The target is small ribosomal subunit protein uS9 from Planctomycetia: MVAPKKDTLTGEALGTGRRKTSVARVRVRAGSGKVTINGRDLLHYFPRIEDQRNVLDALDLTGQREAVDVNIRVAGGGLTGQSGACKMGLARALISHNGELFGPLRDNNFLTRDSRMKERKKYGLRGARRGVQFSKR

The starting binder is a nanobody: QVQLVESGGGLVQAGDSLRLSCAASGRTSSLDAMGWFRQAPGKERERVASINFDTGRTDYADSVKGRFTISRDNAKRTLYLQMNTLKPEDTAVYYCAARDIDEKEYWGQGTQVTVSS

The site combines the target's N-terminal loop, including D7, T8, L9 and T10, with strands bearing R25, R27, R29, N71 and R73. The nanobody meets it mainly through CDR2, CDR3 and nearby framework residues. Numbering is sequential along each chain and follows no antibody scheme. All structures and outcomes here are predictions from a structural model, and none has been verified by experiment.

## Round 1: R99M and D102E

In CDR3, R99 forms a salt bridge with target D7 and lies near the like-charged target R27, while D102 only grazes target R25. In a word, the prediction for R99M with D102E is worse, and by a wide margin. The model cannot place the variant confidently. Methionine cannot form the salt bridge, a plausible cause, though D102E may contribute.

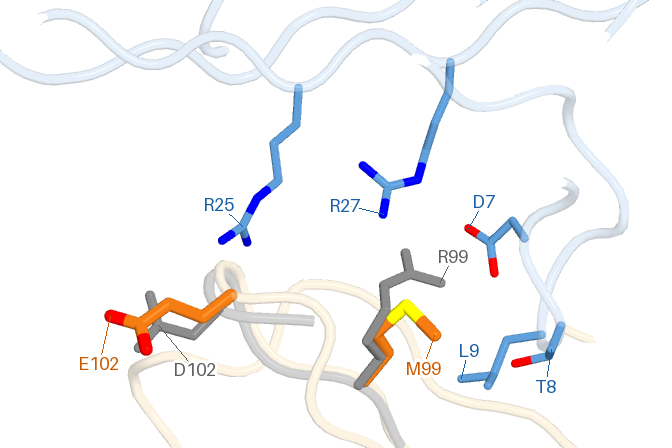
R99M and D102E laid onto the earlier pose near target D7, R25 and R27, with old side chains gray, new ones orange and target residues blue. These views use one predicted model apiece and draw its polar contacts as dashes; the text goes by what most predictions agree on, which may be fewer bonds.

## Round 2: D54S and E105G

D54 in CDR2 pairs with target R73, and E105 in CDR3 hydrogen-bonds to target T8 and rests against L9. As far as predicted binding goes, D54S with E105G is strongly detrimental. No reliable pose emerges. Serine gives up a charge pair and glycine may loosen CDR3, but the two effects cannot be separated.

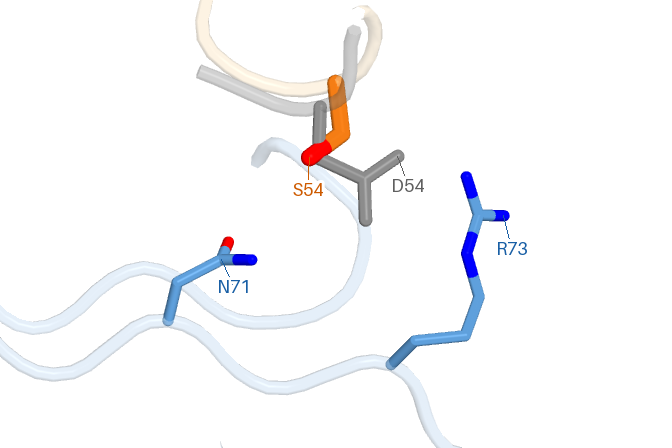
D54S laid onto the earlier pose, with target N71 and R73.

## Round 3: A98Q

A98 in CDR3 makes only glancing contact with target L9. If A98Q is applied, binding is expected to stay about flat. Glutamine also just brushes L9, which suggests that its extra length finds little use. Elsewhere, binder A33 gains contact with L9, and binder I101 loses its backbone hydrogen bond to target R25. The starting design remains the current lead.

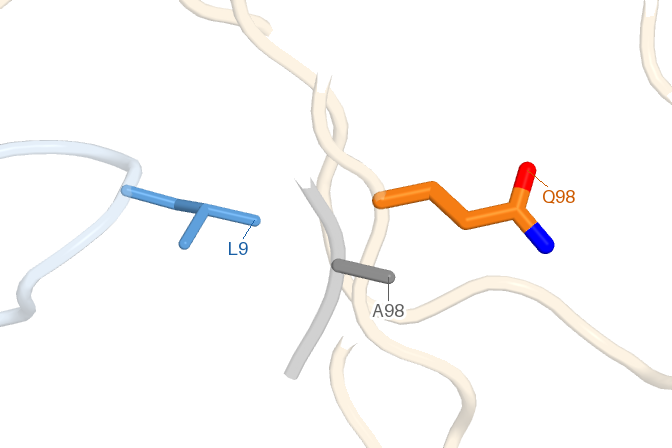
A98Q beside target L9.

## Round 4: E105M

This time E105, which touches target T8 and L9, changes alone. For modelled binding, E105M is essentially inconsequential. Methionine holds no steady contact, but binder A33 and R47 now pack against L9, and binder F37 against T8. These gains may offset the lost hydrogen bond. The substitution is not kept.

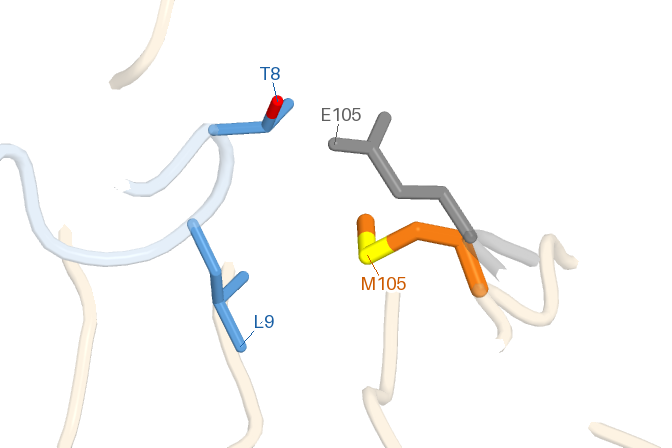
E105M with target T8 and L9.

## Round 5: T55Q and E103F

T55 in CDR2 sits against target N71, and E103 in CDR3 packs along target R25 and forms a salt bridge with it. T55Q with E103F weakens predicted affinity. The pose becomes uncertain. Phenylalanine may fail to repay the lost salt bridge, or the longer glutamine may fit poorly beside N71.

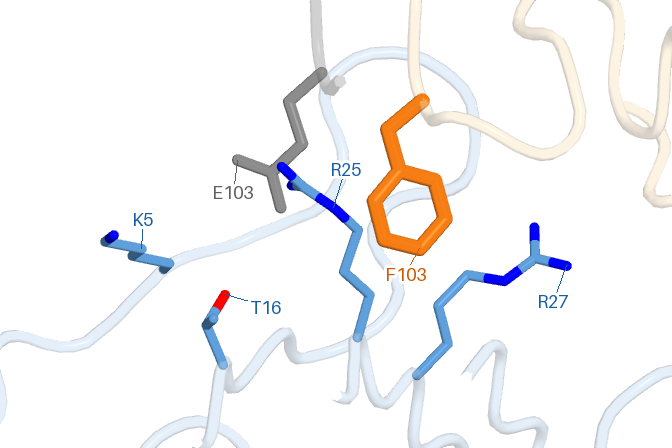
E103F with target T16, R25 and R27.

## Round 6: R99N

R99, the partner of target D7, now changes alone. The predicted verdict on R99N is much worse, and the model finds no convincing pose. Asparagine is short and neutral, so arginine's reach and charge probably matter more than any repulsion from target R27.

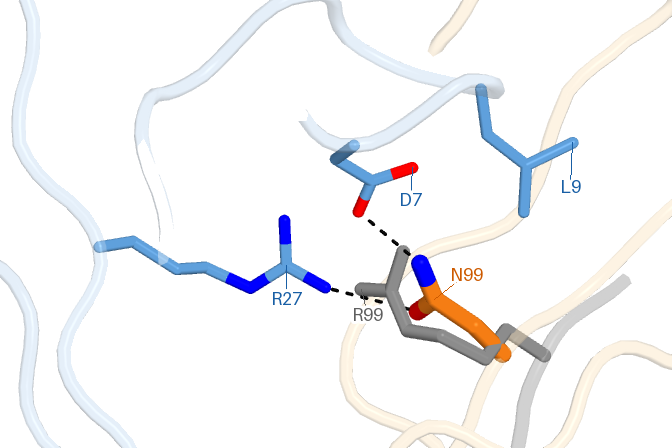
R99N with target D7, L9 and R27.

## Round 7: S30I and E103W

S30 in CDR1 has no stable target contact, while E103 pairs with target R25. In terms of computed binding, S30I with E103W is highly beneficial, and this variant becomes the current lead.

W103 packs against target L14, R25 and R27 and hydrogen-bonds to T16. Binder R47 trades its packing on target T10 for hydrogen bonds to the backbone of L9 and T10, and binder D54 adds packing against target R73. Tryptophan's broad ring suits leucine and the long arginine side chains, and its NH can donate a hydrogen bond, which phenylalanine cannot. Since I30 stays off the interface, W103 is the likelier cause, though neither is tested alone.

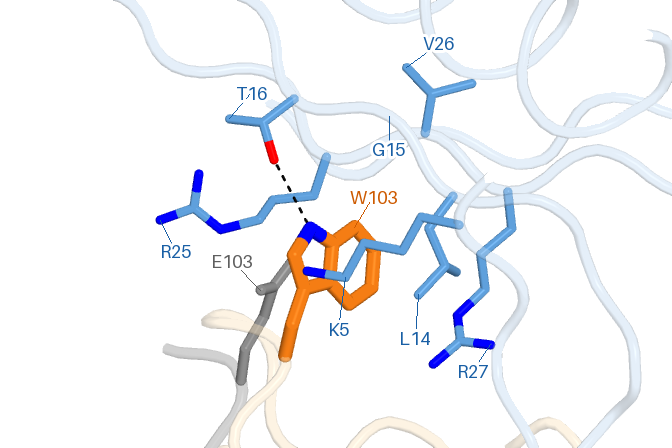
E103W with target L14, T16, R25 and R27.

## Round 8: I101Y and W103D

In CDR3, the backbone of I101 hydrogen-bonds to target R25, and W103 covers the patch around target L14. With I101Y and W103D applied, predicted binding drops sharply, and no dependable pose remains. Aspartate suits the nearby arginines in charge but probably cannot replace the ring's packing. The bulkier Y101 may also interfere.

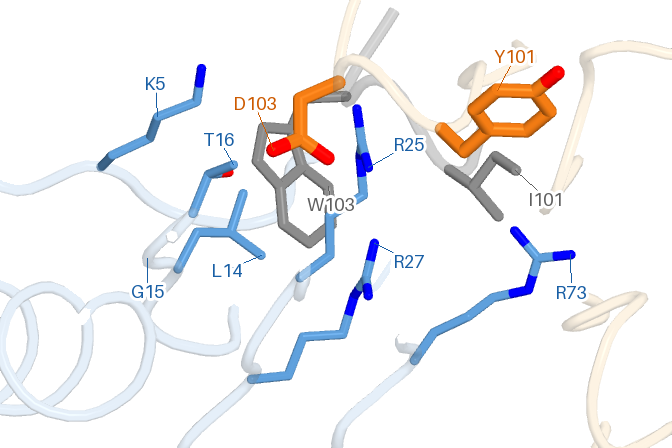
I101Y and W103D with target L14, T16, R25, R27 and R73.

## Round 9: R57Q and A97G

R57 in CDR2 lies against target R29 despite their like charges, and A97 in CDR3 packs against target L9. R57Q with A97G makes little difference to predicted binding, so the current lead stands.

Q57 still touches R29, while G97 scarcely reaches L9. Binder W107 gains contact with L9, and binder R47 loses its hydrogen bond to that residue's backbone. Relief of repulsion may balance the lost packing, or both effects may be small.

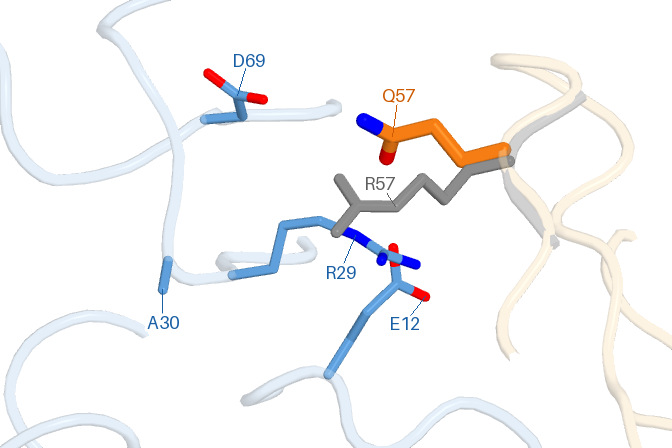
R57Q with target R29 and D69.

## Round 10: N52V

N52 in CDR2 hydrogen-bonds to target E12. N52V reduces modelled affinity. Valine packs against target T10 instead, as does binder R47. A nonpolar side chain cannot donate a hydrogen bond to the glutamate, and the new packing apparently does not compensate.

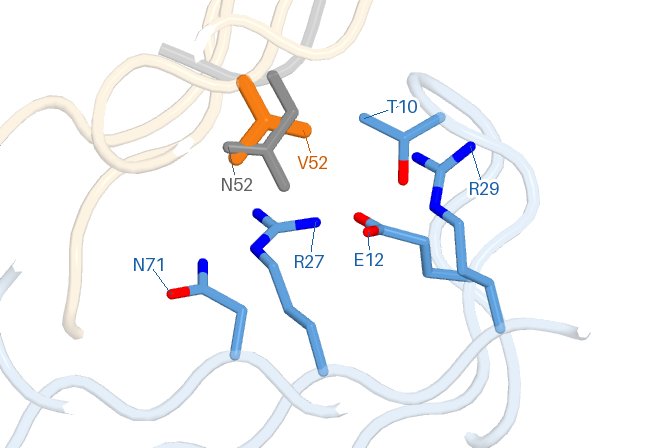
N52V with target T10, E12 and N71.

## Round 11: D59E and R99Q

D59 in CDR2 forms a salt bridge with target R29. In the current lead, R99 pairs with target D7, hydrogen-bonds to T8 and touches L9. Summed up, D59E with R99Q is predicted to be far worse, with no trustworthy pose. D59E preserves its charge, so the loss of R99 is the stronger suspect, consistent with R99N.

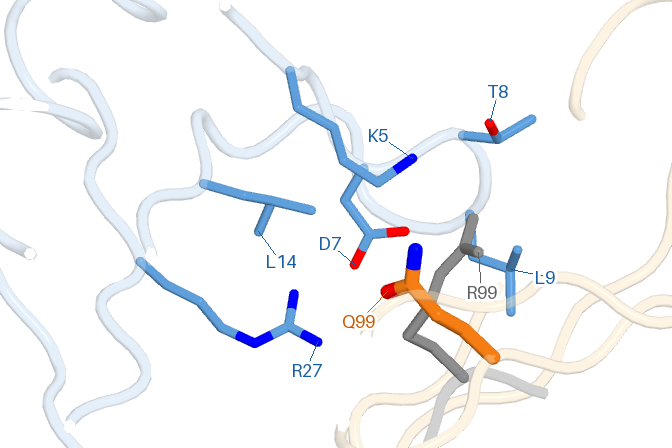
R99Q with target D7, T8, L9 and R27.

## Round 12: R57Y

R57 still presses its positive charge close to target R29. Where predicted binding is concerned, R57Y is beneficial, and it joins the current lead.

Y57 packs against target R29 and D69 and hydrogen-bonds to D69. The backbone of binder L31 gains a hydrogen bond to target R73, and binder D54 now touches target N71. Tyrosine removes the like charge and offers arginine an aromatic face. Glutamine, paired with A97G, brought no gain, so the ring may matter beyond simple neutrality.

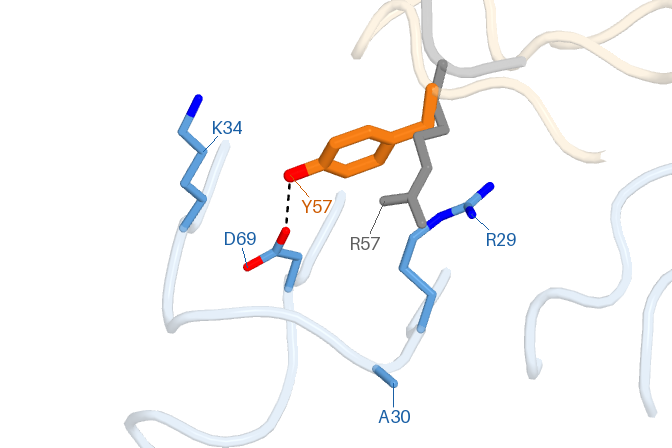
R57Y with target R29 and D69.

## Round 13: F53L and E105M

F53 in CDR2 makes no lasting target contact, and E105 by now only skims target T8. If F53L and E105M are applied, binding is expected to go up, and both are carried forward.

M105 packs against target L9, a natural partner for a flexible nonpolar chain. L53 stays clear of the target, and binder Y57 loses its contacts with target D69. Because E105M was neutral in round 4, the gain may depend on the intervening substitutions or on F53L, and the contacts do not settle which.

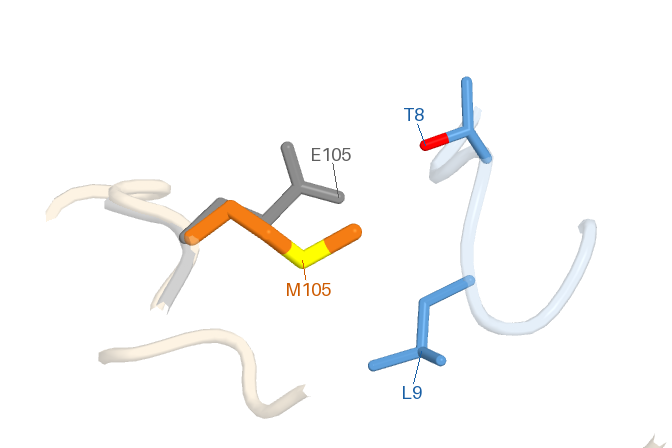
E105M with target T8 and L9.

## Round 14: Y57F and R99Q

Y57 rests on target R29, while R99 engages target D7 and T8. For computed binding, Y57F with R99Q is very harmful.

F57 keeps the contact with R29. Q99 hydrogen-bonds to target D7 and R27 and touches L9, but forms no salt bridge. Binder W103 loses contact with target A3 and P4, and the backbone of binder S29 releases target R73. Given R99N, the likely explanation is that neutral hydrogen bonds cannot replace the charge pair, although Y57F may share the cost.

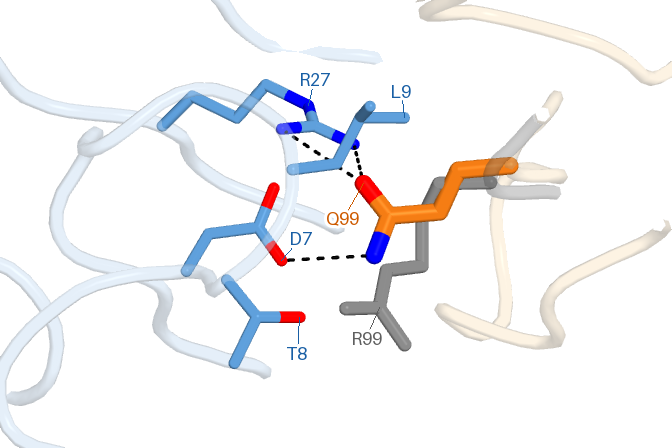
R99Q with target D7, T8, L9 and R27.

## Round 15: G35L and M105L

G35, at the end of CDR1, lies just within reach of target L9, and M105 packs against that same residue. G35L with M105L greatly weakens predicted affinity, leaving the pose unresolved. Leucine at 35 may crowd the space that receives L9, or the branched L105 may fit less readily than methionine.

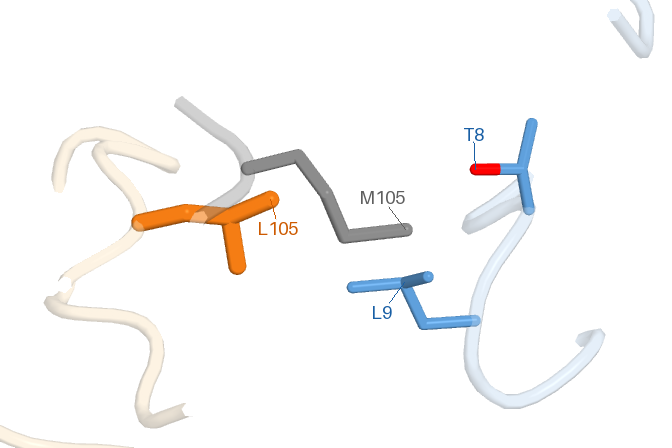
M105L with target T8 and L9.

## What the predictions favor

The best design is the lead from round 13, which carries S30I, F53L, R57Y, E103W and E105M. It has a confidently modelled interface and is predicted to bind far better than the start.

Its sequence is: QVQLVESGGGLVQAGDSLRLSCAASGRTSILDAMGWFRQAPGKERERVASINLDTGYTDYADSVKGRFTISRDNAKRTLYLQMNTLKPEDTAVYYCAARDIDWKMYWGQGTQVTVSS

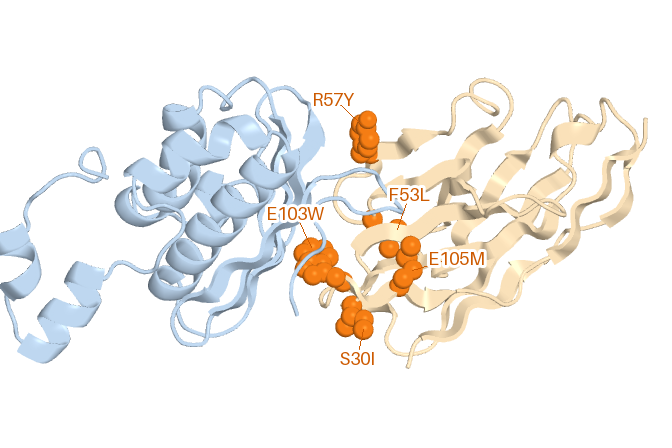
The final complex, with the target pale blue, the binder pale orange and side chains that differ from the start shown as orange spheres.

Along the target's N-terminal loop, the predictions favor arginine at binder position 99 to pair with D7, and a hydrogen-bond donor such as N52 facing E12. Target L9 sits against binder F37 and M105, and binder S50 hydrogen-bonds to its backbone, so this spot appears to suit mostly nonpolar packing with room left at position 35.

On the arginine-rich strands, the predictions favor a mix of aromatic and acidic side chains. Binder W103 covers target L14, R25 and R27, and Y57 lies against R29. Binder D32, D54 and D102 pair with target R27, R73 and R25, respectively.

The predictions argue most clearly against replacing R99 or putting nonpolar valine at 52. With less certainty, because these substitutions came in pairs, they also discourage removing the charge at 54, adding bulk at 35, or trading W103 for a small acid merely because the target nearby is positive.